Q: The target is the bacterial addiction module antitoxin RelB: MAVTFTVRYHSKVVADDIPALSPTWKERVRGAVESKLTLTPENYGKPLRQSLHGYRKLRVGDYRVVFRIERETVYVLAILHRSVVYKKAEERVKGKTF

The starting binder is an antibody Fv: VH: QVQLLQGGAGLLKPSETLSLTCAVYGGSLSDFELSWIRQPPGKGLEWIGEIEVGEETTYNPSLESRISISVDTSKNQVFLRVRFVTAADTAVYFCSGFLQFPTSNELIVIWGQGTMVTVSS VL: DIVMTQSPLSLPVTPGEPASISCRSSQSLQLSGGYNFLVWYLQKPGQAPHLLIYLASDRASGVPGRFSGSGSGTDFTLKISRVEVEDVGVYYCMQDLRSPYTFGQGTKLEIK

A model of the two together, with the target as the first chain:
């Protein structure tokens, strides 16, 4: 039986990251999350190191989806442009507001 | 301290294939998004494309049909190939690295020394 | 492609005087989250470019405080409060919002 993963978003992803995306980018990111992270998330994303140890990143064009997998849940920490995502992700890990 | 050291051919004839290398020292290739940028003599900069280990490459559409960028993680190297060169491909070629996970508050962008490539007539 | 236009293309200055370089983009570089994806590079004679400013206004590590970036949307400015002789070279703005990433034509700063 195939396992479907639940996706949960950090409060800043809901409040800031998703609203800042254009409609086209919202659709591309949603498609990537649905097709990759809800079914076989362990097959996607490059592992991150140091303060983001345990997280992975998924590349969607110029954007990055930073996430971790815990049991059957994917926790999305950030959905941001590549040039800002890692600094913001580090700040959010310290806050831990899921 | 991470450095990018470049190598490859300097003088080519028209229609030949340009082959350049960029080696990462003092760090892992896997930590960078690596780009190739070129600069014709006395002119500005043109982004050629970029690669990240384990990801698809991204190319400047104006050059896409003639270029390929690849990696060899065992050698910690990135490569640029440009097919069917002409005099218009004469330039200094740079590799540049964007650190995907900068430590603390630093954004790290590093550049190789550049390789002069001349395409003769 | 996003076109980047710099002015002036040539900027003769006297040491100790301020300098200002303008960069305009054909499309907004600002996302609704407030970030502006504009970078400034300096290429000193015979060298590779090196990073001065990212996100329009953030100084890179080791860059002197006399350099500052400002602007938003489509209009950006690099300022040097007091030009020093070692500041000579070609200044490039670059957008890194969307590939293909594109550069301005360059502004050559030189001593009068």
């Amino acid at each position: 039986m195939a396992v479907t993963f639940t996706v949960r978003y950090h409060s800043k992803v809901v409040a800031d990251d998703i609203p800042a995306l254009s409609p086209t980018w919202k659709e591309r990111v949603r498609g990537a999350v649905e097709s990759k992270l809800t079914l076989t998330p362990e097959n996607y994303g490059k592992p991150l190191r140091q303060s983001l140890h345990g997280y992975r990143k998924l590349r969607v064009g110029d954007y990055r989806v930073v996430f971790r997998i815990e049991r059957e849940t994917v926790y999305v920490l950030a959905i941001l442009h590549r040039s800002v995502v890692y600094k913001k992700a580090e700040e959010r890990v310290k806050g831990k507001t899921f | 301290q991470v450095q990018l050291l470049q190598g490859g051919a300097g003088l080519l004839k028209p229609s030949e294939t340009l082959s350049l290398t960029c080696a990462v020292y003092g760090g892992s290739l896997s930590d960078f998004e690596l780009s190739w940028i070129r600069q014709p003599p006395g002119k500005g900069l043109e982004w050629i494309g970029e690669i990240e280990v384990g990801e698809e490459t991204t190319y400047n559409p104006s050059l896409e049909s003639r270029i390929s960028i690849s990696v060899d993680t065992s050698k910690n190297q990135v490569f640029l190939r440009v097919r069917f060169v002409t005099a218009a491909d004469t330039a200094v070629y740079f590799c540049s690295g964007f650190l995907q996970f900068p430590t603390s508050n630093e954004l790290i962008v590093i550049w190789g020394q550049g390789t002069m490539v001349t395409v003769s007539s | 492609d996003i076109v980047m236009t710099q002015s002036p293309l040539s900027l003769p200055v006297t040491p100790g005087e301020p300098a200002s370089i303008s960069c305009r983009s054909s499309q907004s570089l600002q996302l609704s989250g407030g970030y502006n994806f504009l970078v400034w590079y300096l290429q000193k004679p015979g060298q590779a470019p090196h990073l001065l400013i990212y996100l329009a206004s953030d100084r890179a590590s080791g860059v002197p405080g006399r350099f500052s970036g400002s602007g938003s949307g489509t209009d950006f400015t690099l300022k040097i409060s007091r030009v020093e002789v070692e500041d000579v070279g070609v200044y490039y703005c670059m957008q890194d919002l969307r590939s293909p990433y594109t550069f301005g034509q360059g502004t050559k700063l030189e001593i009068k």

What is the site like?

A: It is rich in positive charge, with Lys46, Lys57, Arg59, Arg64 and Arg82 spread over strands and loops. Leu48, Leu52, Val84 and the helical Tyr86 offer hydrophobic surface. Target residues carry no prefix, H: and L: mark the antibody's heavy and light chains, and numbering is sequential along each chain. All structures and binding outcomes here are computed predictions, not measurements.

Q: The first trial pairs H:Glu50Leu with H:Thr103Gly. In CDR-H2, H:Glu50 forms a salt bridge with Arg59, while H:Thr103 in CDR-H3 only grazes Gln50. What happens?

A: The modelled interaction is about as strong as before, so the start remains the running best. The leucine hardly reaches Arg59, but the glycine backbone hydrogen-bonds to Glu90 and H:Pro102 settles against Leu52. These gains may offset the lost salt bridge.

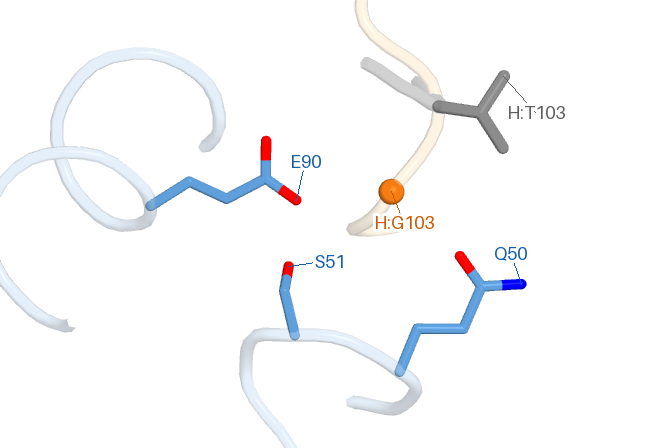
H:Thr103Gly near Gln50, Ser51 and Glu90, with old side chains in gray, new ones in orange and target residues in blue. Each close-up shows one of several predicted models, with close polar atoms joined by dashes; the discussion ignores those that don't recur across predictions.

Q: What about H:Pro102Val, L:Leu97Phe and L:Ser99Ala? The proline brushes Tyr86 and Glu90. In CDR-L3, the leucine backbone bonds to His81 and the serine skims Asp62.

A: This variant scores below the start and is dropped. It has no reliably predicted pose, so contacts cannot explain the result.

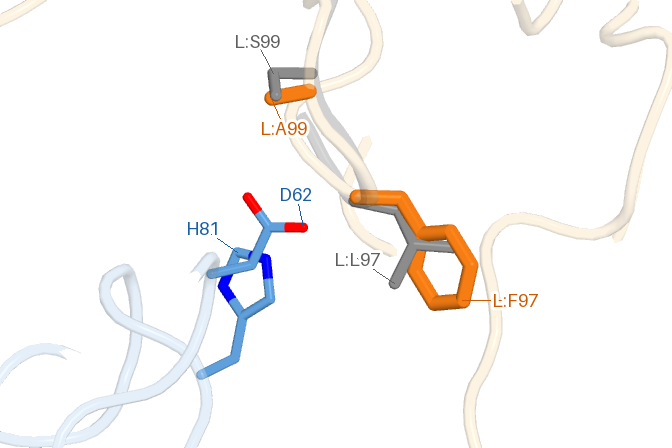
L:Leu97Phe and L:Ser99Ala beside Asp62 and His81.

Q: In CDR-L1, L:Ser32 rests on Ala20, and L:Tyr35 lies against Val84 and Lys88, hydrogen-bonding to the lysine. How do L:Ser32His and L:Tyr35Leu fare?

A: The modelled interface improves, making this the running best. The histidine lies against Leu80 and bonds to the His81 backbone, while the leucine keeps only Val84. An imidazole ring can both pack and hydrogen-bond, which plausibly suits this spot, though neither mutation is tested alone.

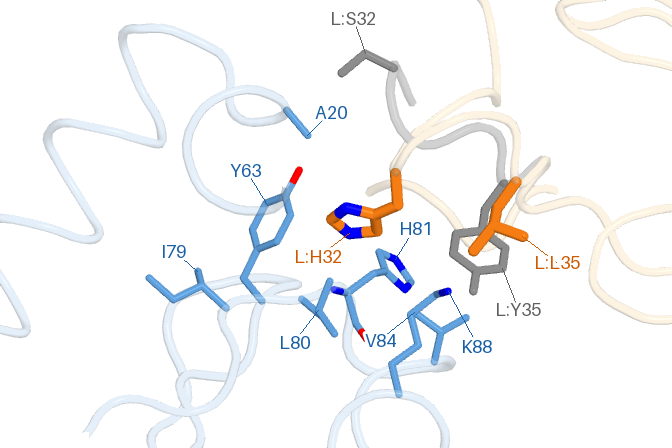
L:Ser32His and L:Tyr35Leu near Leu80, His81, Val84 and Lys88, with the old binder laid onto the new pose.

Q: Next come H:Phe98Arg, H:Pro102Ile and H:Thr103Gly, all in CDR-H3. The phenylalanine contacts Arg82 and Ser83, the proline meets Tyr86, and the threonine grazes Gln50.

A: Together they are predicted to improve binding, and all three are carried forward. The arginine lies against Arg82, despite their like charges, and hydrogen-bonds to Ser83. The isoleucine reaches Gln50, Leu52 and Tyr86, and the glycine makes a backbone-to-backbone bond with Tyr86. Fuller hydrophobic packing and a more pliable loop may both contribute.

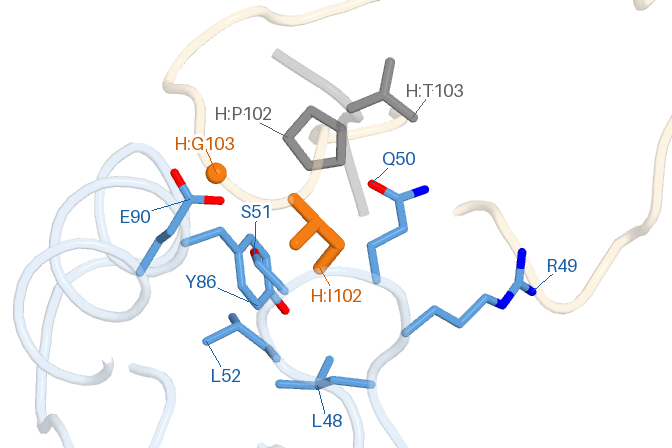
H:Pro102Ile and H:Thr103Gly among Gln50, Leu52, Tyr86 and Glu90.

Q: And H:Glu33Lys, H:Arg98Gln and L:Tyr101His? In CDR-H1, the glutamate pairs with Arg64 and Arg82. The arginine touches Arg82 and Ser83, and the tyrosine hydrogen-bonds to Asp62 and Arg82.

A: The variant is far less likely to bind, by the model, and is discarded. No dependable pose emerges. A lysine facing two arginines could be repelled, but that is only an inference.

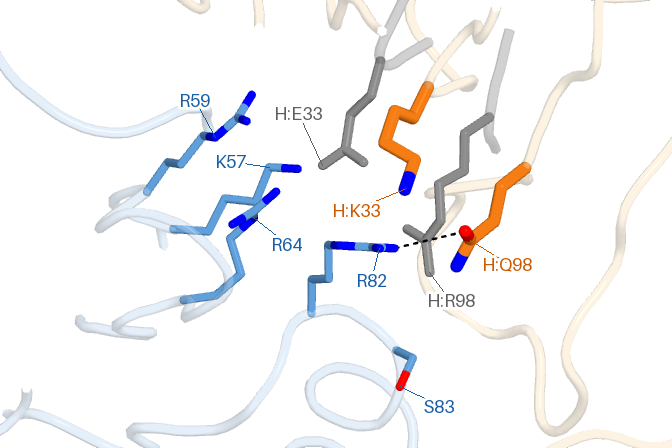
H:Glu33Lys and H:Arg98Gln near Arg64, Arg82 and Ser83.

Q: Consider H:Gln100Val, H:Phe101Leu and L:Leu35Tyr. The glutamine touches Tyr86 and Ser83, bonding to the latter's backbone. The phenylalanine brushes Tyr86, and the leucine sits on Val84.

A: The modelled interaction gets stronger, and this becomes the running best. The valine rests on Tyr86, the new leucine only skims it, and the restored tyrosine spans Val84 and Lys87. H:Asn105 takes over the bond to the Ser83 backbone, and H:Gly103 trades its Tyr86 bond for one to Glu90. The loop seems to gain nonpolar packing while keeping polar anchors.

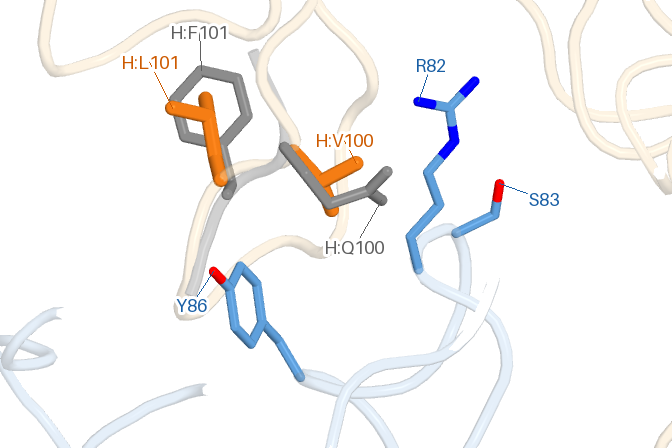
H:Gln100Val and H:Phe101Leu beside Arg82, Ser83 and Tyr86.

Q: What follows from H:Glu55Gln, H:Arg98Ser and H:Ile102His? H:Glu55 leans on Arg59, H:Arg98 meets Arg82 and Ser83, and H:Ile102 now nestles among Leu48, Leu52 and Tyr86.

A: The modelled interface deteriorates sharply, so none is kept. The glutamine and histidine bond to the backbones of Arg59 and Arg49, respectively, but the histidine leaves both leucines and the serine scarcely reaches Arg82. H:Glu33 and H:Glu52 also lose salt bridges to Arg59. The new bonds seem poor compensation.

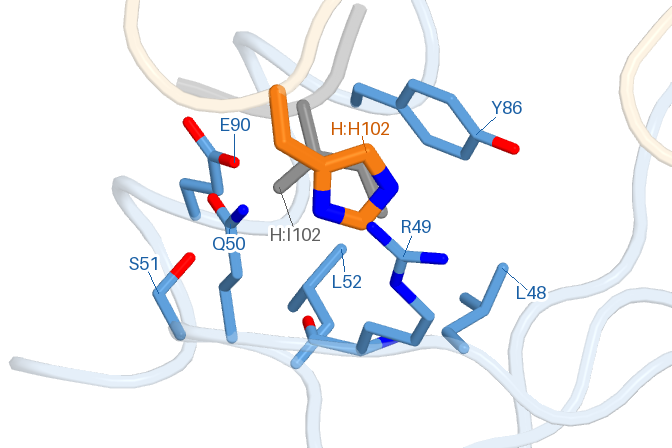
H:Ile102His near Leu48, Arg49, Leu52 and Tyr86.

Q: How about H:Ser30Gly, L:Asp96Gly and L:Tyr101Glu? The serine and aspartate bond through their backbones to Lys46 and His81, respectively. The tyrosine packs against and bonds to Asp62 and Arg82.

A: They are predicted to impair binding and are left behind. Both glycines keep the backbone bonds. The glutamate forms a salt bridge with Arg82 but gives up Asp62, suggesting that charge alone cannot replace a ring engaging both residues.

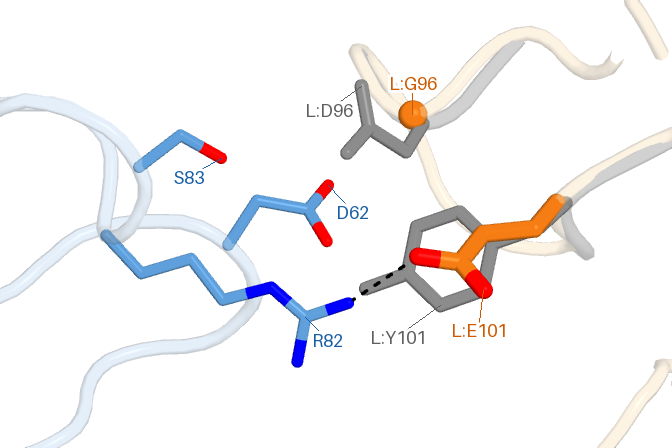
L:Tyr101Glu and L:Asp96Gly beside Asp62, Arg82 and Ser83.

Q: H:Glu52 makes salt bridges with Lys46, Lys57, Arg59 and Arg64, and L:Asp96 has its backbone bond to His81. What do H:Glu52Tyr and L:Asp96Thr do?

A: The modelled interaction gets weaker, and the running best stands. The threonine preserves the backbone bond. The tyrosine hydrogen-bonds to Lys46 and Arg59, but a neutral ring probably cannot match a carboxylate amid so much positive charge. H:Glu50 and H:Thr58 lose their links to Arg59 too.

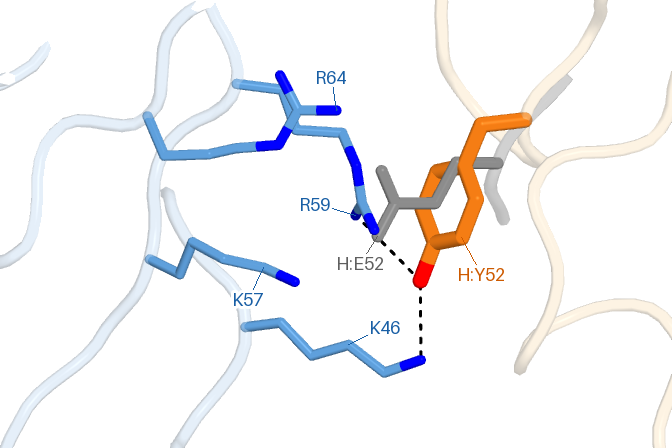
H:Glu52Tyr among Lys46, Lys57, Arg59 and Arg64.

Q: Another trial combines H:Ile102Asp, at the contact with Leu48, Leu52 and Tyr86, and L:Asp96Ser, at the backbone bond to His81.

A: It scores far below the running best. The serine keeps that bond. The new aspartate bonds to the Arg49 backbone but abandons the hydrophobic patch and sits close to Glu90, which loses its bond to H:Gly103. Lost packing and charge repulsion are the likely costs.

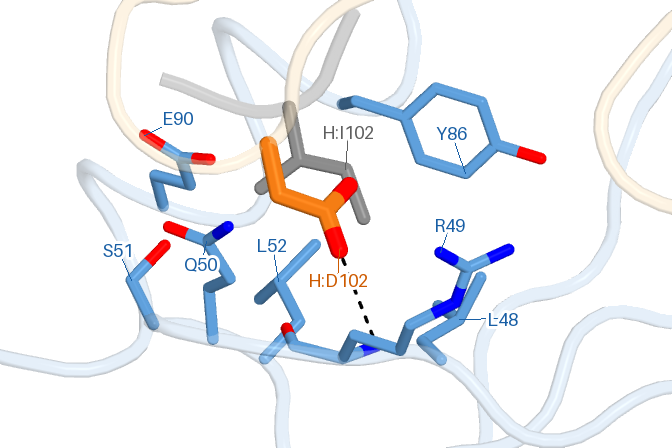
H:Ile102Asp near Arg49, Leu52, Tyr86 and Glu90.

Q: What of H:Glu55Tyr, L:Asp96Asn and L:Tyr101Leu? The old residues touch Arg59, the His81 site through a backbone bond, and the Asp62 and Arg82 pair, respectively.

A: By the model, this variant is less likely to bind, and it is set aside. H:Tyr55 spreads over Lys46, Lys57, Leu58 and Arg59, adding bonds to the target's backbone, and the asparagine holds His81. However, L:Leu101 hardly meets Arg82. Losing the tyrosine's hydrogen bonds there may outweigh the extra surface.

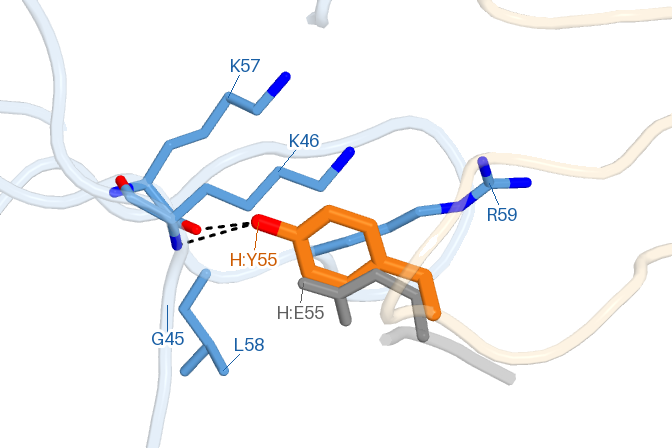
H:Glu55Tyr alongside Lys46, Lys57, Leu58 and Arg59.

Q: Take H:Glu50Pro, H:Gly103Ser and L:Leu31Asn. The glutamate now bridges Arg59 and Arg82, the glycine backbone bonds to Glu90, and the leucine rests on Tyr63.

A: The modelled interaction gets much weaker, so these are dropped. The proline only brushes Arg59, and neither serine nor asparagine holds a steady contact. Proline may also distort CDR-H2, where H:Glu56 picks up Arg28 while H:Glu52 loses Lys57.

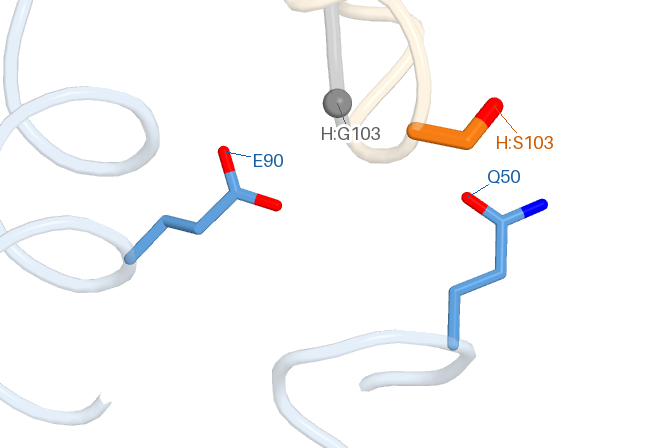
H:Gly103Ser near Gln50 and Glu90.

Q: And H:Asn105Asp, L:Leu55Met and L:Ser99Asn? H:Asn105 bonds to the Ser83 backbone and touches Lys87, L:Leu55 in CDR-L2 meets Val84, and the L:Ser99 backbone bonds to Asp62.

A: A large impairment of binding is predicted, leaving the running best unchanged. The aspartate gains a salt bridge with Lys87 but, lacking a side-chain donor, loses Ser83. The methionine touches Ser83 and Val84, and the Asp62 bond survives. These contacts do not readily explain so large a drop.

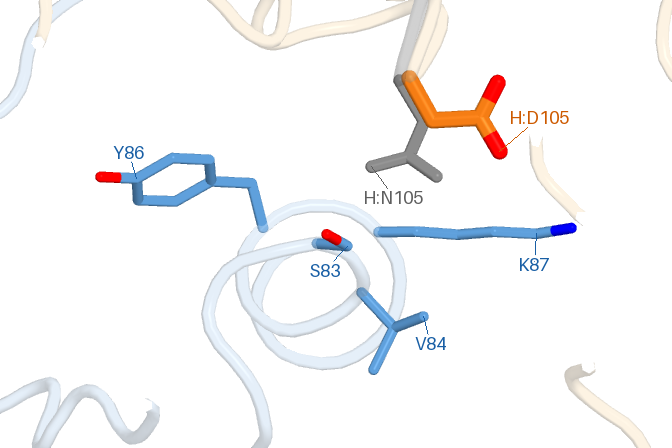
H:Asn105Asp beside Ser83 and Lys87.

Q: What happens with H:Arg98Phe, H:Val100Ile and L:His32Asn? The arginine engages Arg82 and Ser83, the valine touches Tyr86, and the histidine lies against Leu80 and His81, bonding to the latter's backbone.

A: The modelled interface deteriorates, and none is retained. The phenylalanine keeps Arg82 but cannot bond to Ser83, although the isoleucine adds packing there. The asparagine keeps Leu80 and the backbone bond but no longer packs against His81. Either loss could matter.

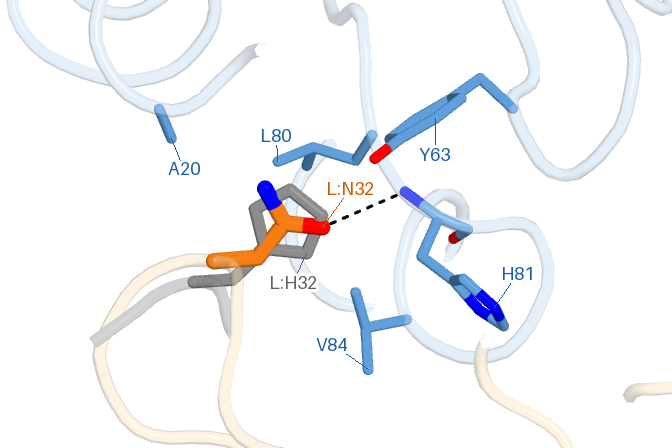
L:His32Asn next to Leu80 and His81.

Q: How do H:Arg98Glu and H:Ile102Thr compare? The arginine sits by Arg82 and bonds to Ser83, while the isoleucine contacts Leu48, Leu52 and Tyr86.

A: The pair scores far below the running best. The glutamate forms a salt bridge with Arg82 but loses Ser83. The threonine keeps both leucines and bonds to the Arg49 backbone, yet loses Tyr86. Better charge matching apparently cannot make up for these losses.

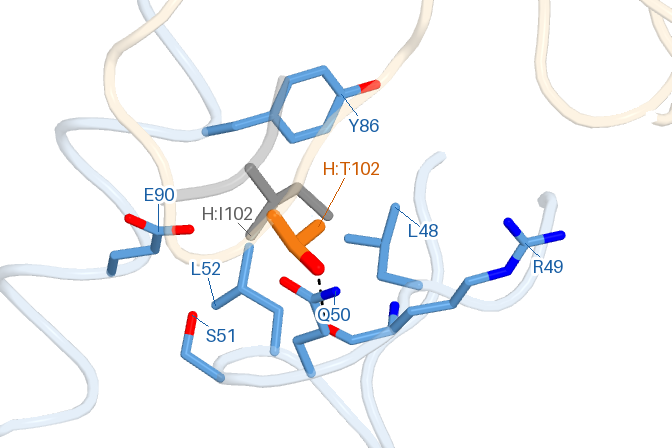
H:Ile102Thr among Leu48, Arg49, Leu52 and Tyr86.

Q: Now H:Glu52Tyr comes with H:Thr58Asp and H:Leu101Met. The glutamate pairs with the basic cluster around Arg59, the threonine hydrogen-bonds to Arg59, and the leucine skims Tyr86.

A: Binding is predicted to be impaired, and the variant is not kept. The tyrosine merely lies against Lys46 and Arg59, the aspartate hardly reaches Arg59, and the methionine changes little. As before, removing the central negative charge seems costly.

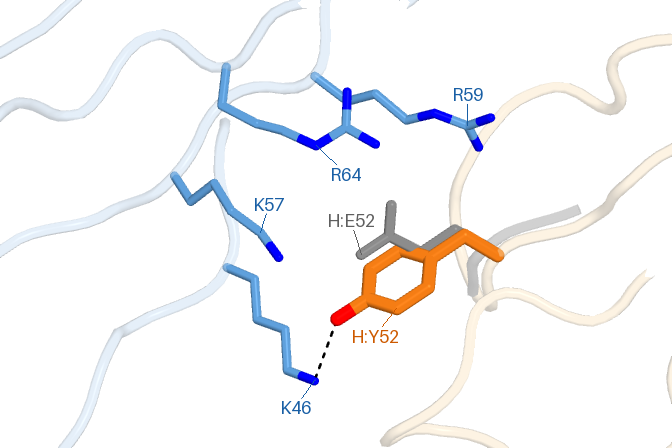
H:Glu52Tyr facing Lys46, Lys57, Arg59 and Arg64.

Q: What about H:Glu50Tyr, H:Arg98Gln and L:Phe37Tyr? The glutamate bridges Arg59 and Arg82, the arginine meets Arg82 and Ser83, and the phenylalanine covers His81, Ser83 and Val84.

A: The modelled interface deteriorates greatly, so these too are discarded. L:Tyr37 keeps the same contacts and H:Tyr50 hydrogen-bonds to Arg59 and Arg64, but the glutamine scarcely touches Arg82. H:Glu33 and H:Glu52 lose their bridges to Arg59, so the bulky ring may be disrupting the charged network.

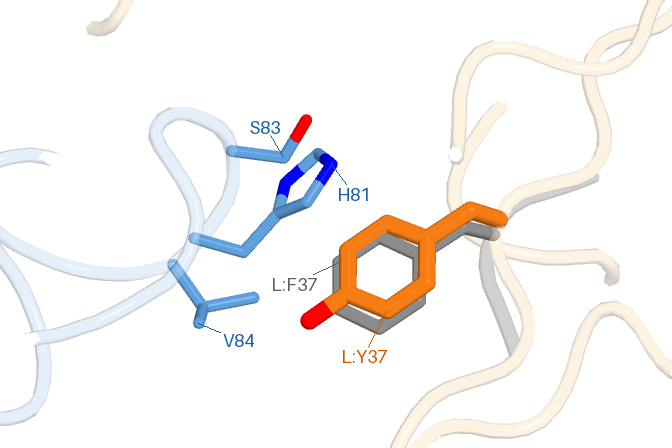
L:Phe37Tyr against His81, Ser83 and Val84.

Q: Which design is best overall?

A: The one from the sixth trial, which scores far above the start and has a confidently predicted interface. It carries H:Phe98Arg, H:Gln100Val, H:Phe101Leu, H:Pro102Ile, H:Thr103Gly and L:Ser32His.

Its sequence is: VH: QVQLLQGGAGLLKPSETLSLTCAVYGGSLSDFELSWIRQPPGKGLEWIGEIEVGEETTYNPSLESRISISVDTSKNQVFLRVRFVTAADTAVYFCSGRLVLIGSNELIVIWGQGTMVTVSS VL: DIVMTQSPLSLPVTPGEPASISCRSSQSLQLHGGYNFLVWYLQKPGQAPHLLIYLASDRASGVPGRFSGSGSGTDFTLKISRVEVEDVGVYYCMQDLRSPYTFGQGTKLEIK

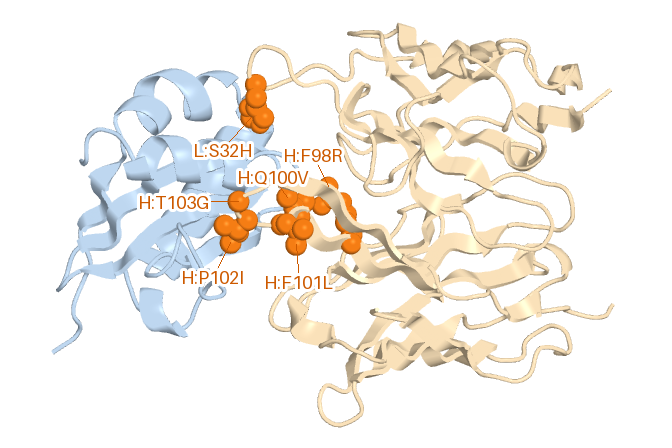
The final complex, with the target in pale blue, the binder in pale orange and side chains that differ from the start as orange spheres.

Q: What does this target want from a binder?

A: The predictions favor glutamates at H:33, H:50 and H:52 facing the basic cluster, although H:Glu50Leu is tolerated alongside H:Thr103Gly. In CDR-H3 they favor hydrophobic H:Val100 and H:Ile102 around Tyr86 and the target's leucines, glycine at H:103, and hydrogen bonds to Ser83 from H:Arg98 and H:Asn105. On the light chain, rings suit the site: L:His32 at Leu80 and His81, L:Tyr35 and L:Phe37 over Val84, and L:Tyr101 between Asp62 and Arg82.

They argue against lysine at H:33, tyrosine at H:52, polar residues at H:102, and trading a well-fitted side chain for a new salt bridge. Because the mutations come in groups, each of these preferences remains an inference.